# Designing a minibinder for a phage protein

How can one small protein cover aromatic rings on β-strands, a proline-rich loop and a helix where alanines sit among charged residues? This site on a phage protein has all three, so a 69-residue binder must fit nonpolar surfaces while accommodating the charges beside them.

Target sequence: MKIKVWTDSNNRLLNWAYADENRPVGPTDEGFEVIEVDDAVGLYENHASVIDGQVVPDTGYDPDTASPTPEPSEADLANAETMKTVASLTVSNAALIKQVATLTKEAKS

Starting binder: SSKTYKLVSAKVYDRKTGKIVKLEAVAIIDDDGNRIYILFDENGKYVPARYKSSYIDDDDEVSLIVYFN

Co-folded model of the target and the binder:
Amino acid sequence: MKIKVWTDSNNRLLNWAYADENRPVGPTDEGFEVIEVDDAVGLYENHASVIDGQVVPDTGYDPDTASPTPEPSEADLANAETMKTVASLTVSNAALIKQVATLTKEAKS
Amino acid sequence: SSKTYKLVSAKVYDRKTGKIVKLEAVAIIDDDGNRIYILFDENGKYVPARYKSSYIDDDDEVSLIVYFN
Repeated sequence: MKIKVWTDSNNRLLNWAYADENRPVGPTDEGFEVIEVDDAVGLYENHASVIDGQVVPDTGYDPDTASPTPEPSEADLANAETMKTVASLTVSNAALIKQVATLTKEAKS
Repeated sequence: SSKTYKLVSAKVYDRKTGKIVKLEAVAIIDDDGNRIYILFDENGKYVPARYKSSYIDDDDEVSLIVYFN
């Protein structure tokens, strides 16, 4: 798989992102390099280095201990689900408005 | 509380399949700029998964590594 990597002058991994598979491997003029990796493992921002086109994580760094994934609250889940529902309803309402406009035009004819 | 909720696109690496898929997610951003992501599957259902995130690019797209419990 291909990833974008941003590094500092010491080859420390500052940031990373997934790259499209059609991107060529190598440096870009966009401030990142595209490299090919086997999987998304060891991609620890500020706790890895990019050496010879490989991501080398710091020895002994465990991101699950050092930076555990935050658990969302019940309120956060409810608000996120509401936002998804509103987005879905907005699309459905636009489609329904279009259908009503069509039916109104036909009724006048 | 002054949390901001934002719909974002997530590129998700599934370690079981070895594939990258795009899912919808809601970013929850607190006053200090800390972020939590709520993922939704292709059917719009919440995905209760552990993840590590990285860079959000120009199209409000986040790259995630998802670990199923």

Every structure here, and every gain, loss or tie, is computed rather than measured. Edits are always to the binder, and each mutant is made from and compared with the parent, the best design so far.

## E24F+L64Y

E24, on binder strand 2, forms a salt bridge with target K84. L64, on strand 5, hydrogen-bonds through its backbone to target Y18. True or false: this mutant is predicted to outperform the parent.

False. It falls far behind, with no reliable binding pose. Phenylalanine cannot keep the salt bridge and tyrosine adds bulk, so either edit could be responsible.

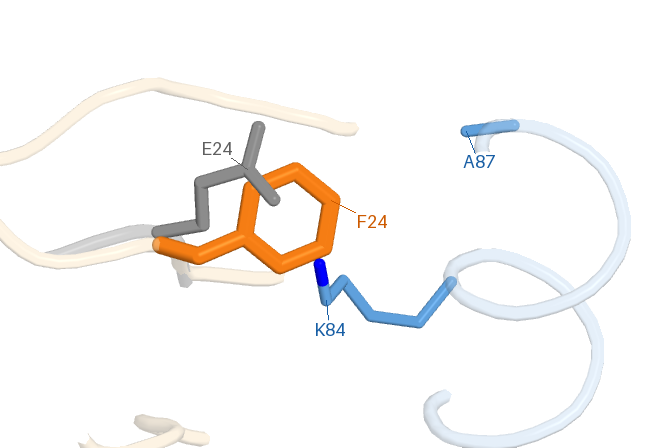
E24F is overlaid on the parent's pose near target K84 and A87, with the old side chain gray, the new one orange and target residues blue. In every panel, a dashed line is a polar contact in that particular model; only those that persist from model to model count as bonds in the text.

## Y51T+K52F+S53R+S63M

On binder strand 4, Y51 lies against target T69, K52 pairs with target D64, and S53 grazes target E45. On strand 5, S63 contacts target W16, A17 and Y18. What is the predicted verdict: tighter, looser or the same?

Much looser, and the model cannot place the binder with confidence. Two small serines become long side chains, which may crowd the interface, but no edit is tested separately.

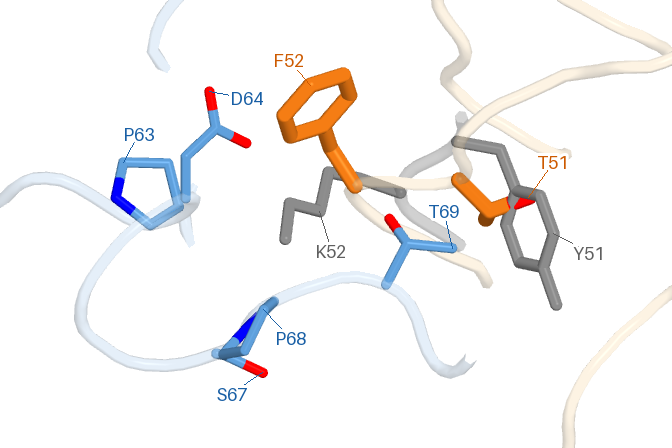
K52F and Y51T are overlaid on the parent's pose near target P63, D64 and T69.

## V8A+Y13K+E24P+S63Y

Binder V8 has no lasting target contact, while Y13, also on strand 1, covers target M1, Y18, D39 and A40. E24 pairs with target K84, and S63 sits against target W16 to Y18. Is it correct to expect this mutant to beat the parent?

Incorrect; it is predicted to do far worse, with no dependable pose. Possible causes include the lost ring at 13 and the proline, which lacks the backbone NH used in strand pairing.

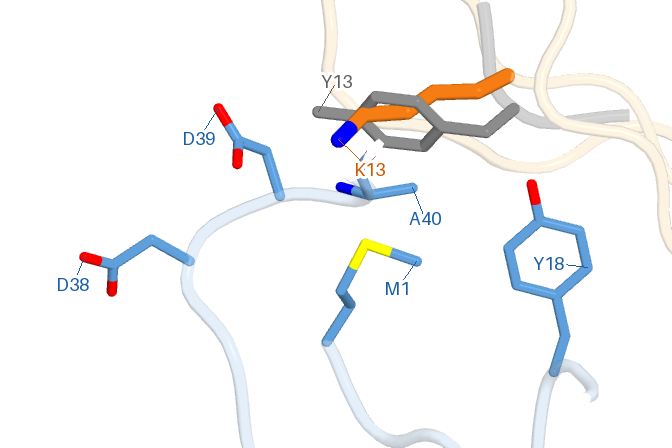
Y13K is overlaid on the parent's pose near target M1, Y18, D39 and A40.

## K52H

Binder K52 rests on target P63, hydrogen-bonds to the backbones of target P63 and S67, and forms a salt bridge with target D64. Does histidine improve predicted binding, or is it a liability?

It improves it, and this mutant becomes the parent. H52 lies against target Y44 and hydrogen-bonds to target E45 and the L43 backbone. Elsewhere, binder R15 gains a salt bridge to target D39 and Y55 a backbone hydrogen bond to target N15, while K11 loses its bridge to target D20 and Y13 leaves target D39 and A40. A compact ring that can both pack and hydrogen-bond probably suits this spot better than a flexible lysine.

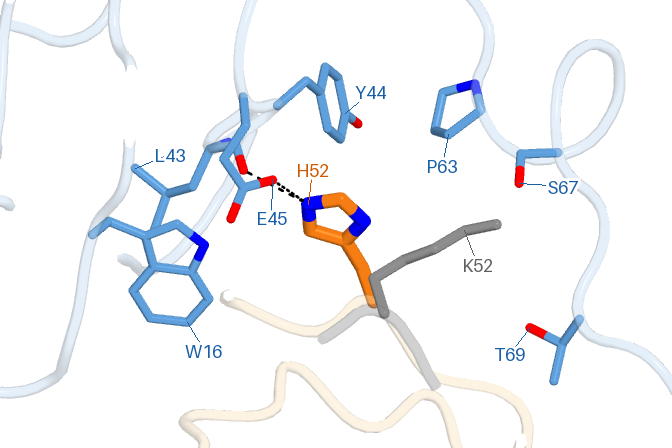
K52H is shown with target L43, Y44, E45, P63 and S67.

## Y13H+I38L

Binder Y13 now touches target M1 and Y18. I38, on strand 3, nestles against target P72, L77 and A80, where the loop meets the helix. True or false: the model favors this mutant over the parent.

False. It fares far worse, leaving its position on the target uncertain. Histidine is smaller and more polar than tyrosine, and leucine branches differently from isoleucine, so either may spoil a close fit.

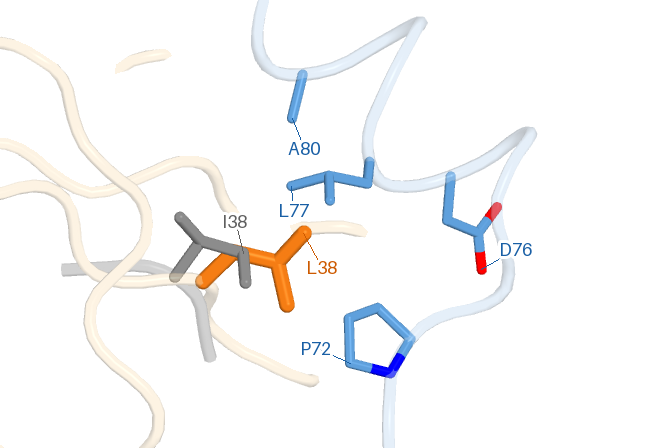
I38L is shown with target P72, D76, L77 and A80.

## Y46R+Y51L

Binder Y46 reaches from a loop to target L77. Y51 touches target T69 and hydrogen-bonds to it through the backbone. Should we expect tighter, looser or unchanged binding?

Far looser, says the prediction, which finds no convincing pose. Charged arginine is plausibly a poor substitute for a ring against the target's leucine, although this pair does not isolate it.

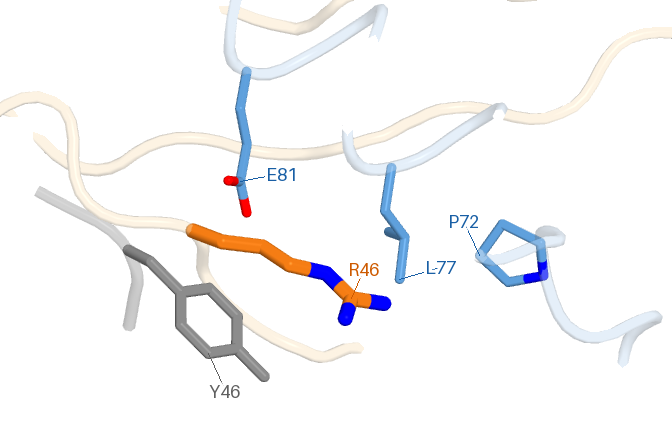
Y46R is shown with target P72, L77 and E81.

## I20R

Binder I20, on strand 2, leans on the ring of target Y18. Is it correct that arginine here outperforms the parent in the model?

Incorrect; it underperforms badly, and no trustworthy complex emerges. This time a single edit is responsible. The target's tyrosine probably needs compact, nonpolar cover that a long, charged side chain supplies poorly.

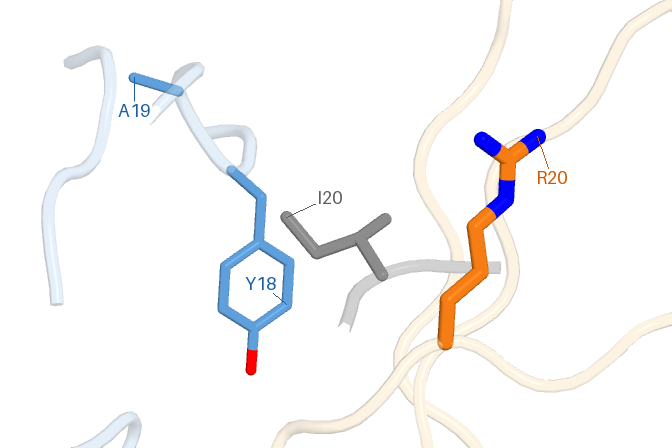
I20R is shown with target Y18 and A19.

## V21I

Binder V21, next along strand 2, makes no persistent contact with the target. Is isoleucine predicted to be a help or a liability?

Neither; it is about neutral, so the parent stays. I21 also stays clear of the target, which likely explains the tie. The salt bridge from binder R15 to target D39 disappears at no evident cost.

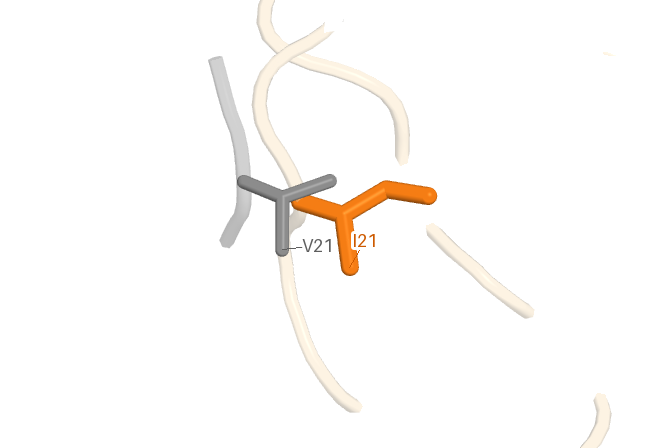
V21I is shown, with no target residue near enough to draw.

## I20R+S54K+S63T+I65A

All four binder positions face the target's aromatic strands: I20 touches Y18, S54 touches W16, S63 touches both, and I65 touches W16, A40 and L43. True or false: this mutant has the better predicted binding.

False. It is far worse and lacks a well-defined pose. I20R did as much alone, so we learn little about the other three edits.

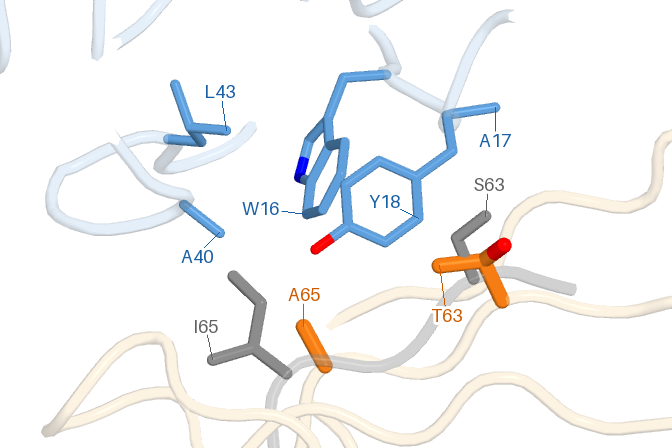
S63T and I65A are shown with target W16, A17, Y18, A40 and L43.

## L7D+E24M+A49P+I65V

Binder L7 skims target M83 and A87, and A49 skims target T69. E24 pairs with target K84, while I65 contacts target W16, A40 and L43. What is the computed verdict: tighter, looser or the same?

Much looser, with no credible placement on the target. Aspartate and proline both tend to destabilize strands, and methionine removes a salt bridge, so there are several suspects.

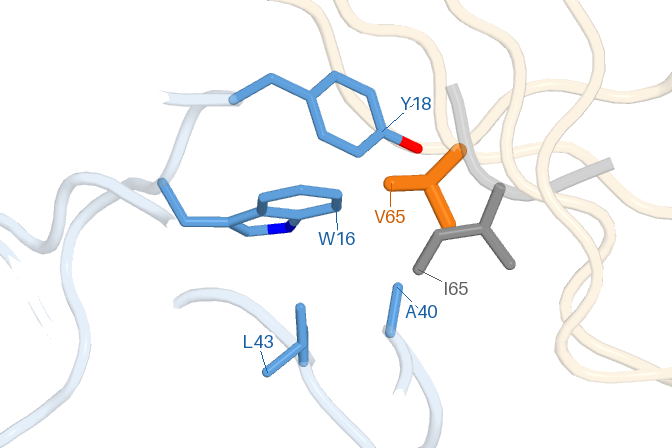
I65V is shown with target W16, Y18, A40 and L43.

## I65V

Now only binder I65 changes, giving up one carbon where it meets target W16, A40 and L43. Is it correct to say that this beats the parent in predicted binding?

Incorrect; the two are on par, and the parent is kept. V65 retains only target W16. Binder Y13 regains target D39 and A40 and I20 reaches target M1, while R15 loses its salt bridge. These shifts may offset one another, and I65V alone is unlikely to explain the previous mutant's decline.

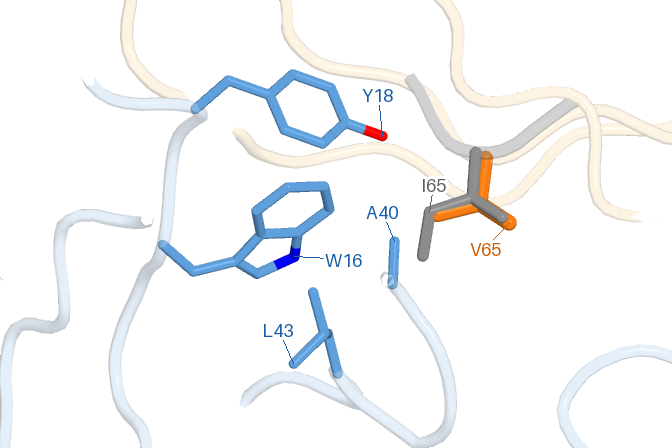
The lone I65V edit is shown with target W16, Y18, A40 and L43.

## V12I+D32K+Y51L+I65V

Binder V12 brushes target Y18, and D32 sits in a loop without stable target contacts. Y51 rests on target T69, and I65 on target W16, A40 and L43. Does this combination improve modelled binding, or is it a liability?

It improves it, and all four edits enter the new parent. I12 still only brushes target Y18, K32 and L51 hold no steady contacts, and V65 touches target W16 and A40. Binder H52 loses its hydrogen bond to target E45. These contacts do not explain the gain. Leucine is evidently acceptable at 51 here, which casts more suspicion on Y46R in the earlier pair.

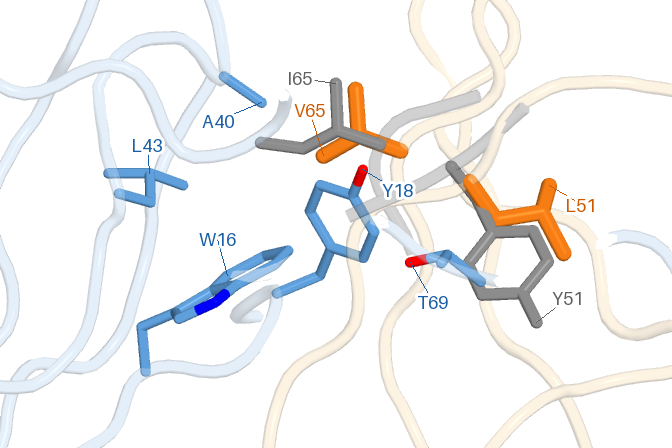
I65V and Y51L are shown with target W16, A40, L43 and T69.

## E24D+I28Y+F40V+S54Y

Three of these binder residues face the target helix: E24 now just reaches K84, I28 touches D76, and F40 spans A80, E81 and K84. S54 contacts target W16. True or false: the mutant is expected to outperform the parent.

False. It is predicted to be far weaker, with its pose unresolved. Valine may leave a gap on the helix, or the new tyrosines may be too large.

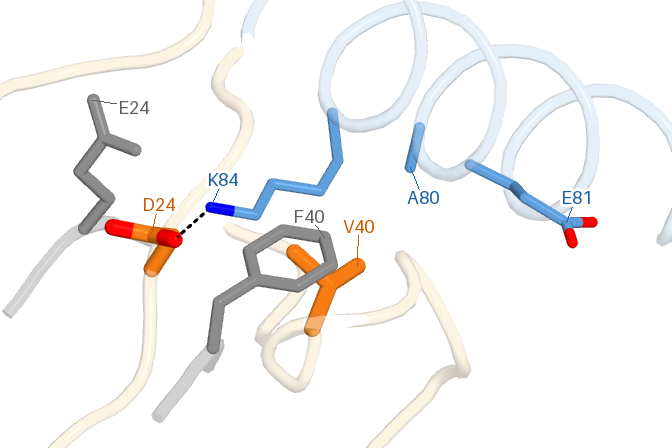
F40V and E24D are shown with target A80, E81 and K84.

## I28V+A49V

Binder I28, on strand 2, sits against target D76, while A49, on strand 4, has no regular target contact. Is predicted binding tighter, looser or the same?

Tighter, and this mutant takes over as parent. V28 keeps the contact with target D76, and V49 lightly touches target T69. Binder Y5 now packs against target D76, and Y13 against target D39 and A40. H52 loses its hydrogen bond to target L43, Y55 loses its bond to target N15, and S54 eases away from target W16. A smaller residue at 28 may let the helix settle closer, and valine favors strands more than alanine does, but neither edit can be credited alone.

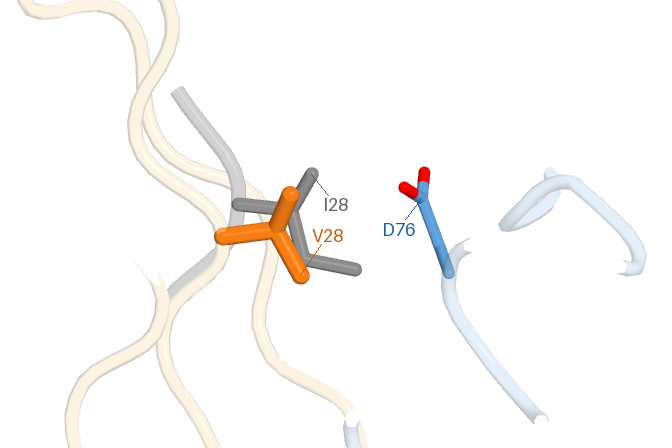
I28V is shown with target D76.

## I36V

Binder I36, on strand 3, lies against target P70 and P72. Is it correct that valine here gives better computed binding?

Incorrect; it gives far worse, and the model no longer settles on a pose. The missing carbon may be needed to reach the proline rings. The same substitution was neutral at 65, so its cost depends on the surroundings.

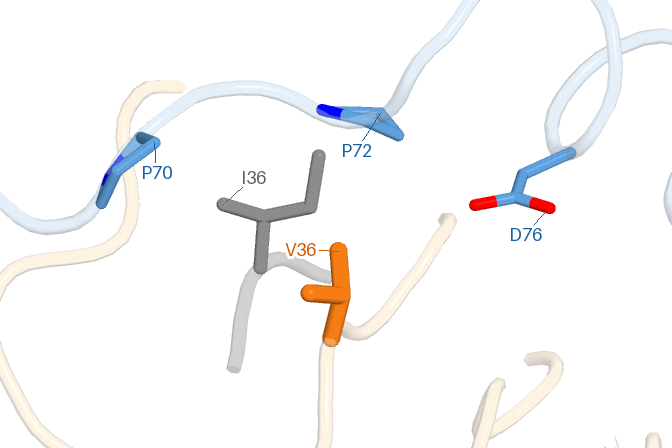
I36V is shown with target P70, P72 and D76.

## Y13S+F40L+V49A+S54W

Binder Y13 covers target M1, Y18, D39 and A40, and F40 covers target A80, E81 and K84. V49 and S54 graze target T69 and W16, respectively. Are these edits a predicted improvement or a liability?

They are a large liability, yielding no reliable complex. Removing two broadly packed rings is a plausible cause, though a bulky tryptophan and the return to A49 may contribute.

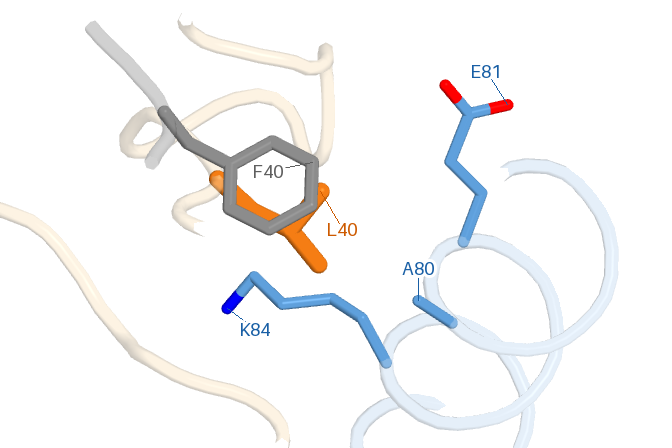
F40L is shown with target A80, E81 and K84.

## I12F+F40M

Binder I12 makes glancing contact with target Y18, and F40 lies along target A80, E81 and K84. True or false: this mutant surpasses the parent in predicted binding.

False. It trails by a wide margin and has no clear pose. Flexible methionine may not reproduce a flat ring's fit on the helix, or phenylalanine at 12 may crowd its neighbors.

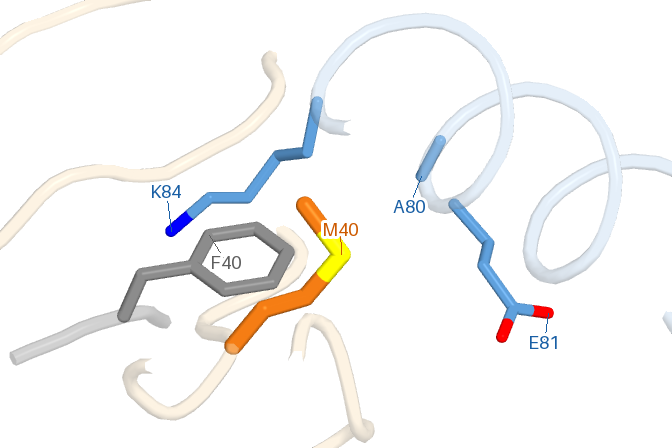
F40M is shown with target A80, E81 and K84.

## R15H+I20L+E24D+L51N

Binder R15, in a loop, forms a salt bridge with target D39 and a hydrogen bond to the target A40 backbone. I20 touches target Y18, E24 pairs with target K84, and L51's backbone bonds to target T69. What does the model say: tighter, looser or the same?

Far looser, with the binding arrangement left uncertain, so the parent stands. Histidine and aspartate are shorter than the residues they replace and may miss their charged partners, but the four effects cannot be separated.

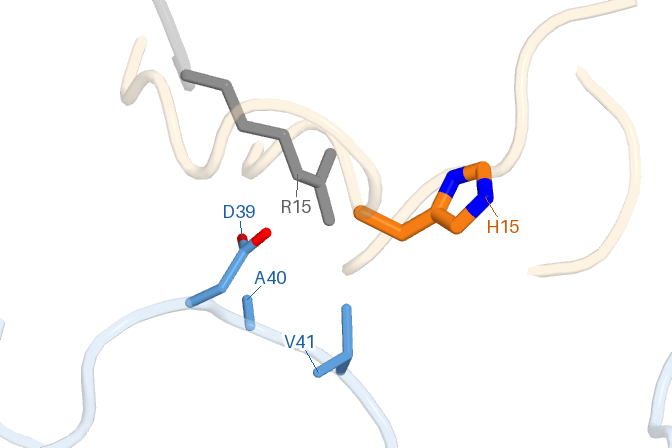
R15H is overlaid on the parent's pose near target D39, A40 and V41.

## What this target wants from a binder

The best design carries V12I+I28V+D32K+A49V+Y51L+K52H+I65V. It is predicted to bind far better than the starting binder, with a confidently modelled interface.

Final binder: SSKTYKLVSAKIYDRKTGKIVKLEAVAVIDDKGNRIYILFDENGKYVPVRLHSSYIDDDDEVSLVVYFN

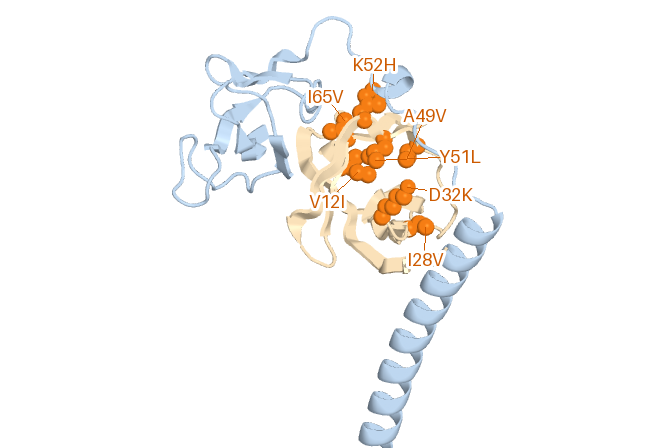
The whole final complex shows the target in pale blue and the binder in pale orange, with side chains changed from the start as orange spheres.

On the target's aromatic strands, the predictions favor close packing. Binder Y13 and I20 cover target Y18, while Y55, the small S53 and S63, and V65 surround target W16. Isoleucine also serves at 65. Histidine is favored over lysine at 52, where it finally packs against target Y44, P63 and D64 and hydrogen-bonds to D64.

Along the target's loop and helix, they favor nonpolar side chains of the right size: binder I36 on the prolines, I38 and Y46 on target L77, and V26 and F40 on target A80. Binder V28 and Y5 meet target D76. Salt bridges complete the interface, joining binder K3, R15, E24 and R50 to target D76, D39, K84 and D64, respectively.

The clearest things to avoid are arginine at binder position 20 and valine at 36, each a large predicted loss by itself. Proline in the strands and every replacement of Y13, E24, F40, Y46, S54 or S63 also accompanied large losses, but always alongside other edits, so those warnings are less certain.